The starting design is a 118-residue nanobody that has no dependable modelled position on its target, an AtuA-like ferredoxin-fold domain-containing protein from Actinomycetota. Every structure and binding outcome here comes from computation, with nothing measured by experiment.

The target sequence: MDSVAPTGEVNVVPAAGPDADRPDGETTAVPIGRVVGARSGDKGGNANLGVFARTPAGWAWLDWFLTTDRLRTLLPEAADLKVDRYRLPNLMSLNFVIHGILQEGVAASTRQDGQAKGLGEWLRSRVVDVPVELLG

The starting nanobody: QVQLQESGGGLVQAGGSLRLSCAASGYTDSIEAIGWYRQAPGKEREFVAAIRWDGDTLYADSVKGRFTISRDNAKNTVYLQMNSLKPEDTAVYYCAAYRPDGSFRLYWGQGTQVTVSS

Predicted complex (target, then binder):
Amino acid sequence: MDSVAPTGEVNVVPAAGPDADRPDGETTAVPIGRVVGARSGDKGGNANLGVFARTPAGWAWLDWFLTTDRLRTLLPEAADLKVDRYRLPNLMSLNFVIHGILQEGVAASTRQDGQAKGLGEWLRSRVVDVPVELLG
Amino acid sequence: QVQLQESGGGLVQAGGSLRLSCAASGYTDSIEAIGWYRQAPGKEREFVAAIRWDGDTLYADSVKGRFTISRDNAKNTVYLQMNSLKPEDTAVYYCAAYRPDGSFRLYWGQGTQVTVSS
């Protein structure tokens, strides 16, 4: 099973329960890119969107915050699409597969190169409530 | 598709050092991270270290301070410098690359044996 390391490996930071890990502190509205990086690409009409934190505290927040439903809200192009979410805790990263976002035939393939490569930057530009403690 | 070739394994005495290399070839665009895993006989494959495309590094607690991962982008090669080796570091070391492409996928090398004698 060649997915053992990234998807089947439980080398996660020990999870507190959802309430213990949920930030209760002060937040401020800033682009999510202040605290995460993102990289996207495409294959076969789908987009892959990697989102990663740079610190363990940022990863705990990101893993809690960025559900598939939240992603659909932040990227309206994905609102009605199947989105699979994969955790890569050893890399403090999430990977999303957004199915069908580039599936409008041949014309979509020329747009998908630009559009899929831009999804990461589009996500990073979205304003969300970020815990002040992650902003340094 | 991505091919990974490990090298640099061998036999070394405890306290010694080895440097592993992982050369990536083929379609290497958009590799998000390259890392090392290891597997001792009878045990599950475990994470050792990784370096992301932007240069950030991650380490398992058991190797922090002893191992250093680095990358030479011109050669598409990732290195694992292993210092202060212990017998419990004995394992087959596998290079792995994470490349987001249409479906979630992790690419593996064939592995290189590291044996640390006491």

Residues are numbered sequentially along each chain, without an antibody numbering scheme. Each round mutates the baseline, the best design so far, and is compared with it.

Under the first mutations, Y98D and G102S, the interface is predicted to become weaker. Both lie in the binder's CDR3 loop, where an aromatic ring gives way to a small acid and a flexible glycine gains a side chain. Neither design settles into a reliable pose, so contacts cannot explain the loss.

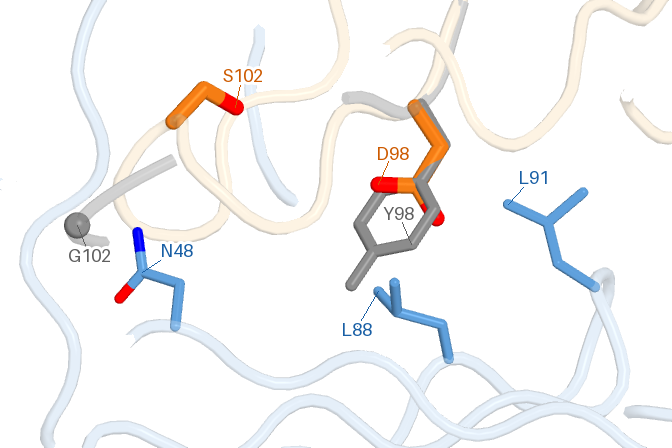
Y98D and G102S near target N48, L88 and L91, with the old binder overlaid on the new pose, old side chains gray, new ones orange and target residues blue. In every panel, a dashed line is a polar contact in that particular model; only those that persist from model to model count as bonds in the text.

The next round pairs R52T in CDR2 with D101W in CDR3, and the expectation is that they weaken binding. Two charges disappear, replaced by a short polar group and a bulky ring. The placement stays uncertain, leaving no way to separate their effects.

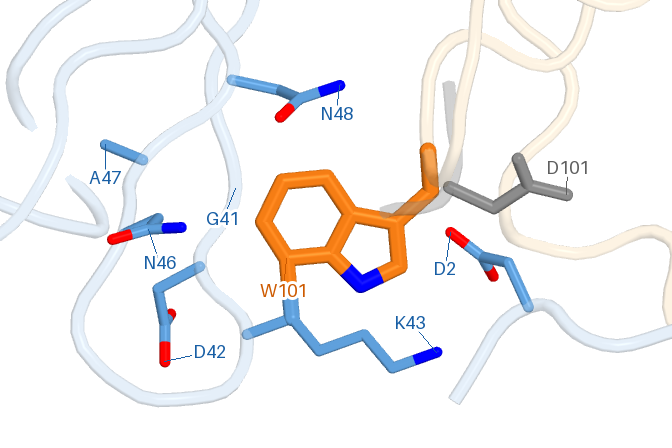
D101W near target K43, N46 and N48, with the old binder overlaid on the new pose.

Think of D101N with G102R as a neutral change in predicted binding. Removing an acid and adding a base makes the middle of CDR3 more positive, but the binder still finds no clear resting place. The baseline stays.

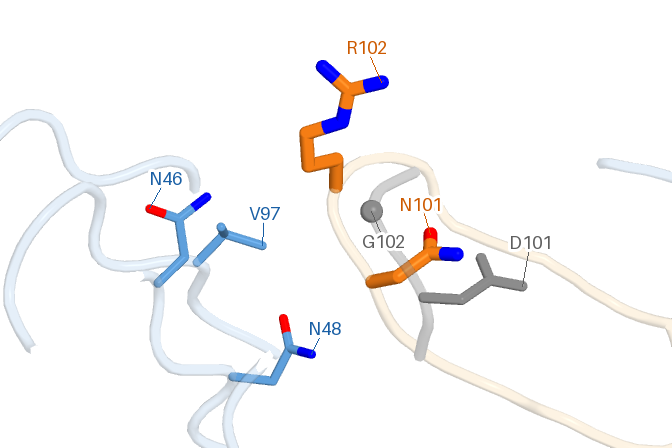
G102R and D101N near target N46, N48 and V97, with the old binder overlaid on the new pose.

For E32H with R52A, the computed effect is unfavorable. Histidine replaces an acid in CDR1, and alanine cuts the CDR2 arginine back to a methyl group. Again, there are no trustworthy contacts to compare.

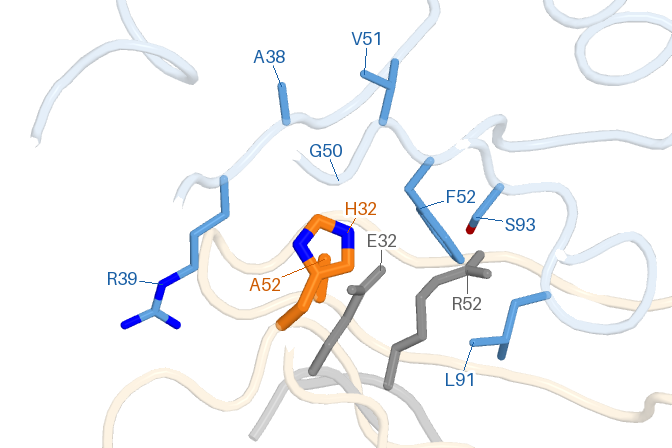
E32H and R52A near target R39, F52 and L91.

The variant carrying L58I and Y98K is predicted to bind less tightly than the baseline. Isoleucine moves a side-chain branch closer to the CDR2 backbone, while lysine puts a flexible cation in CDR3. With the pose unresolved, we can only note that designs with either charge at position 98 have fared worse.

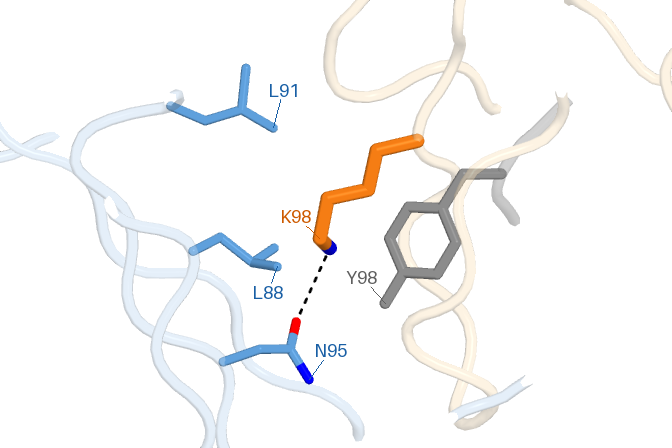
Y98K near target L88, L91 and N95.

With R52Y, G102H and F104L, the modelled interface becomes weaker. This round adds rings at binder positions 52 and 102 and removes one at 104. No convincing arrangement emerges, and the result cannot be pinned on any one mutation.

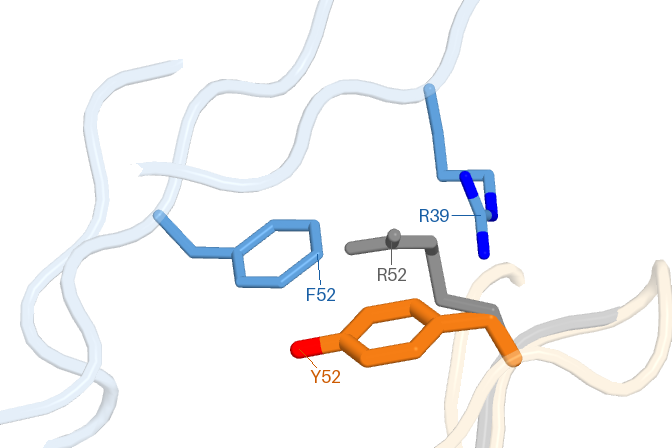
R52Y near target R39 and F52, with the old binder overlaid on the new pose.

R52S and L58M together are expected to weaken binding. Serine offers a hydrogen bond with far less reach than arginine, and methionine is a more flexible hydrophobe than leucine. The binder's position remains in doubt, though every design lacking its R52 has so far done worse.

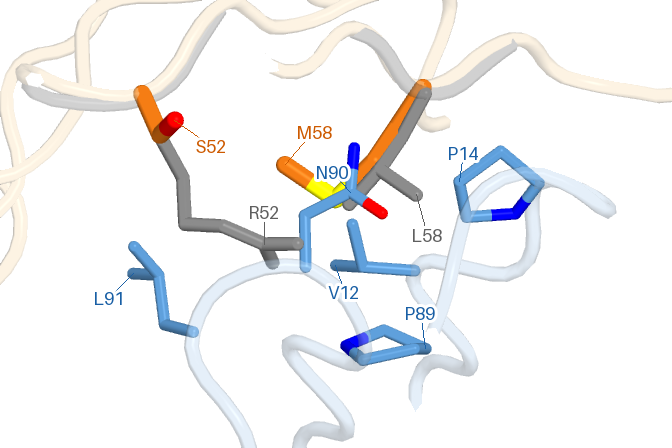
L58M and R52S near target V12, N90 and L91, with the old binder overlaid on the new pose.

W53Q with L58A amounts to a predicted downgrade. Both strip nonpolar surface from CDR2, which could leave less to bury, but there is no settled pose to check that against. The starting design remains the baseline.

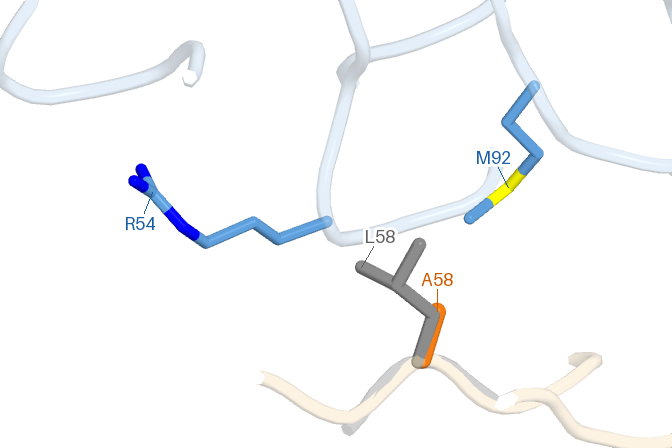
L58A near target R54 and M92, with the old binder overlaid on the new pose.

For P100L, S103G and F104L, all in CDR3, the computed effect is favorable, and a definite pose appears. The binder's L100 rests against target R39, S40 and N48, and its L104 lies on target Y86. Between them, G103 grazes target Y86, L88 and N95.

Replacing proline frees a backbone NH, and glycine permits more backbone angles, so the loop may now fit the target's strands more easily. F104L also appeared in an earlier losing round, a reason to judge these mutations as a set. All three enter the baseline.

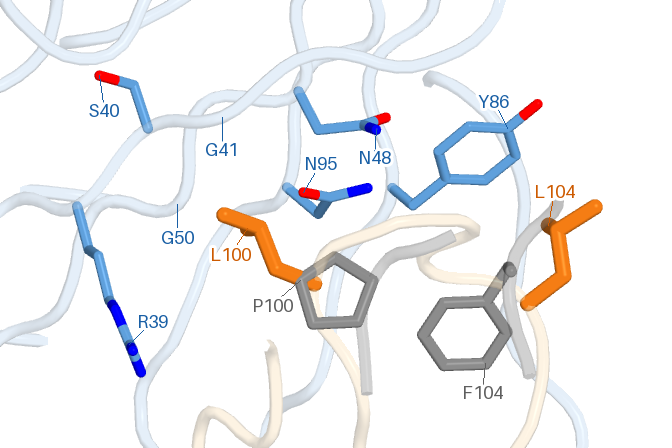
F104L and P100L near target R39, N48, Y86 and N95, with the old binder overlaid on the new pose.

The D56L and L106I variant is predicted to bind far more tightly than that baseline. In CDR2, D56 had a salt bridge to target R54, whereas leucine only brushes target A53, R54 and M92. In CDR3, L106 skimmed target V10, whereas isoleucine sits against target V12. Elsewhere, the binder's R52 gains contact with target L91, and its D101 loses contact with target K43.

An exposed salt bridge can be worth little because water competes for both charges, so better nonpolar contact may outweigh its loss. The contacts hardly account for so large a gain, however. Both mutations are carried forward.

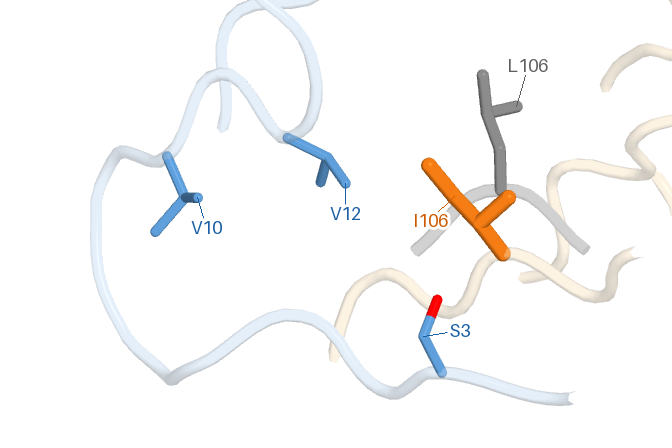
L106I near target S3, V10 and V12.

Under S30G and W53S, the interface is predicted to be neither stronger nor weaker. Position 30 in CDR1 just reaches target R39 with either residue. The binder's W53 lay against target R39 and F52, while serine keeps only a light touch on R39. Its R52 also loses target L91, but its E32 gains a salt bridge to target R39, which may offset the losses. The baseline is unchanged.

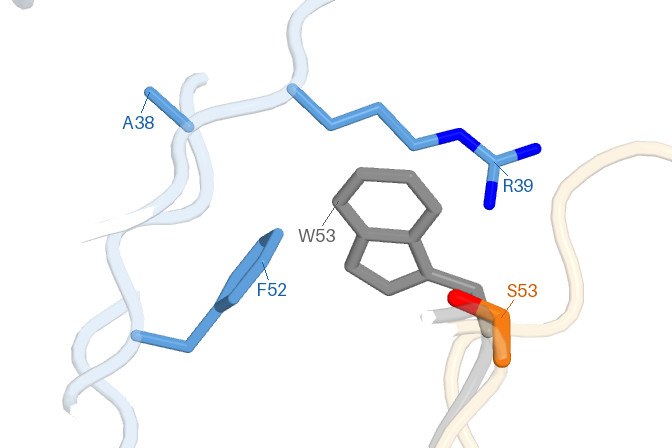
W53S near target A38, R39 and F52.

E32I with R99D is expected to strengthen binding. Binder position 32 contacts target F52 before and after, and isoleucine plausibly suits that aromatic ring better than a charged glutamate does. Position 99 has no consistent target contact with either charge, so any effect there is probably indirect.

The binder's L100 and G103 gain backbone hydrogen bonds to target N95, and its D101 returns to target K43. Meanwhile, its I31 loses a backbone hydrogen bond to target R39, and its Y37 and W108 leave target V13. A better seating of CDR3 may outweigh these losses. The pair joins the baseline.

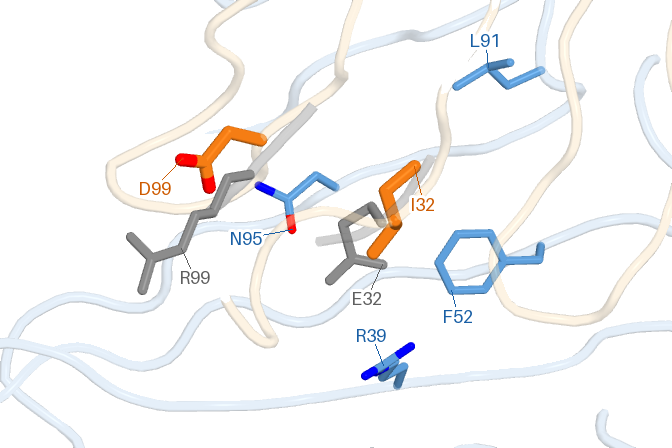
E32I and R99D near target R39, F52, L91 and N95.

Think of R52V, Y98F and L100F as a large downgrade to predicted binding. The binder's R52 lay against target F52 and L91 and hydrogen-bonded to the backbone of target A53 and L91. Valine retains only the F52 contact. Y98 touched target L88 and L91, while phenylalanine keeps only L91.

At binder position 100, phenylalanine stays on target N48 and makes a backbone hydrogen bond there, but gives up both the contact and the bond with target N95. The pose shifts, and the binder's L104 picks up target V10. Several anchors seem to have loosened together, and their separate costs are unknown.

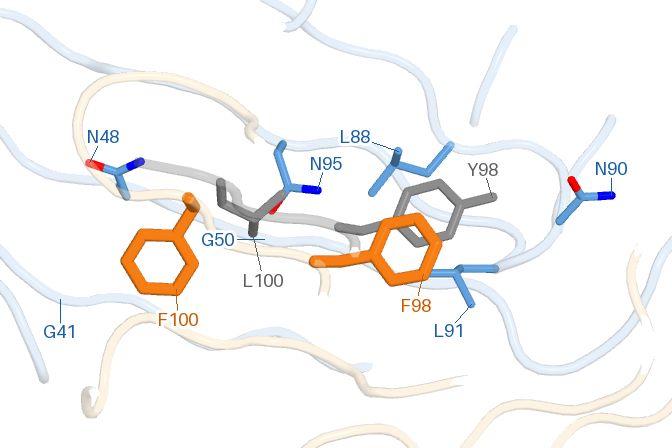
L100F and Y98F near target N48, L88, L91 and N95.

For S30G with G103S, the calculation finds essentially no effect. Binder position 30 makes no lasting contact in either form. Serine at 103 trades glycine's backbone hydrogen bond to target N95 for contact with target Y86, while the binder's G102 gains a backbone hydrogen bond to target N48. Glycine at 103 therefore looks dispensable in this setting, though the baseline keeps it.

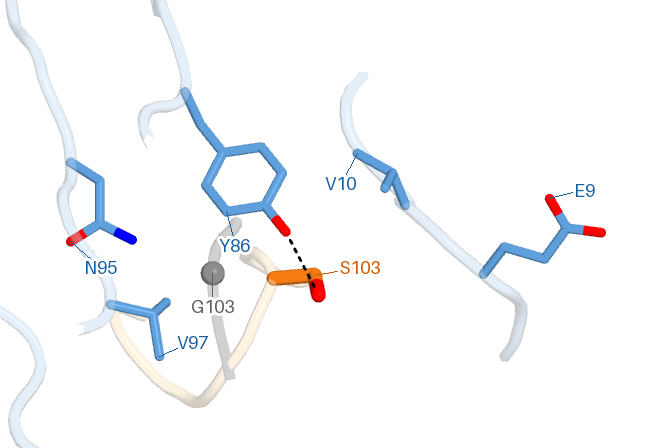
G103S near target V10, Y86 and N95.

The G102N and R105K variant is predicted to bind about as tightly as the baseline. The binder's G102 grazed target Y86 and V97, and asparagine adds only faint contacts with target K43 and N46. R105 skimmed target E9, V10 and N11, while lysine holds no regular contact. Both CDR3 positions appear peripheral, and neither mutation is kept.

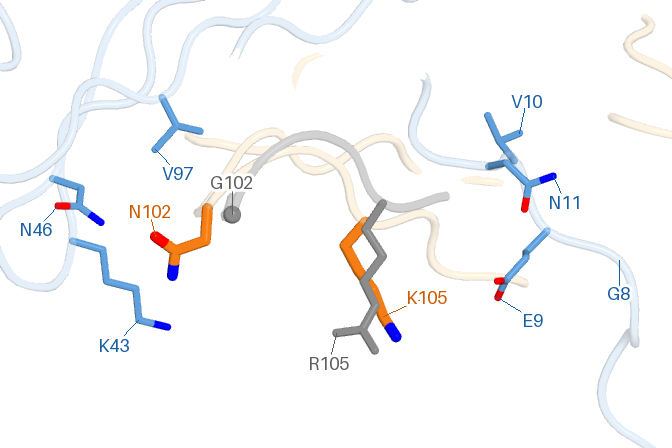
R105K and G102N near target E9, V10, N11, K43, N46 and V97.

Under R52Y and L100Q, the modelled interface becomes far weaker. Tyrosine preserves arginine's contacts with target F52 and L91 and the hydrogen bond to L91's backbone, but loses the bond to target A53. Glutamine stays against target N48 and bonds to it through the backbone, while a side-chain hydrogen bond replaces leucine's snug contact and backbone bond with target N95.

The pose shifts, and target F52 loses the binder's I32 while gaining its L56. Plenty of hydrogen bonds remain, which suggests that the exact fit matters more than simply having them. Either mutation could be responsible.

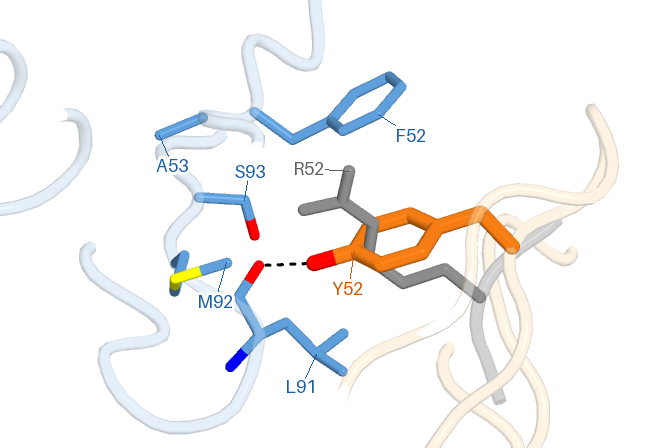
R52Y near target F52, A53, L91 and M92.

The best design overall is the baseline from round twelve, carrying E32I, D56L, R99D, P100L, S103G, F104L and L106I. It has a confidently modelled interface and is predicted to bind far better than the start.

Its sequence: QVQLQESGGGLVQAGGSLRLSCAASGYTDSIIAIGWYRQAPGKEREFVAAIRWDGLTLYADSVKGRFTISRDNAKNTVYLQMNSLKPEDTAVYYCAAYDLDGGLRIYWGQGTQVTVSS

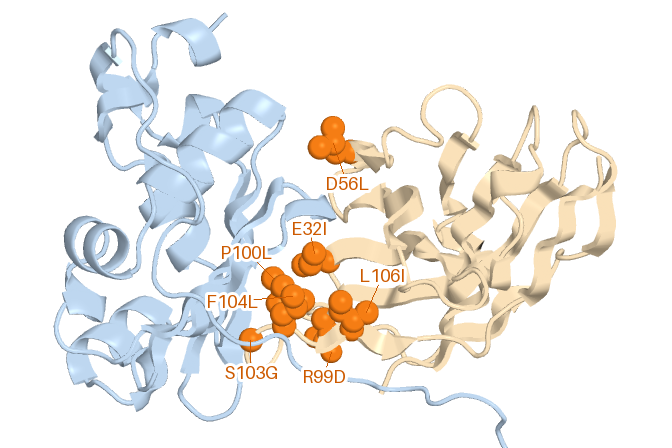
The whole final complex, with the target pale blue, the binder pale orange and side chains that differ from the start as orange spheres.

The predictions favor a binder that covers the target's strand residue F52 and helical L91 with nonpolar and aromatic side chains. Binder I32 and W53 meet target F52, while A33, L58 and Y98 surround target L91. Binder R52 spans both and reaches the target backbone, a job suited to arginine's long chain and hydrogen-bonding tip. At the edges, binder F47 meets target N90, and L56 lies along target R54.

In CDR3, the predictions favor leucine at 100, against target N48 and N95, and a backbone able to hydrogen-bond to N95. Leucine at 104 contacts target V12, Y86 and L88 and pairs its backbone with that of V12, while the acid at 101 forms a salt bridge with target K43. Binder positions 30, 102, 103 and 105 appear more forgiving, and even W53 can go when other contacts seem to compensate.

The changes to avoid are replacements of binder R52, Y98 or L58, and phenylalanine or glutamine in place of L100. Every design carrying one is predicted to bind worse, although each also carries other mutations, so no single position is shown to be the cause.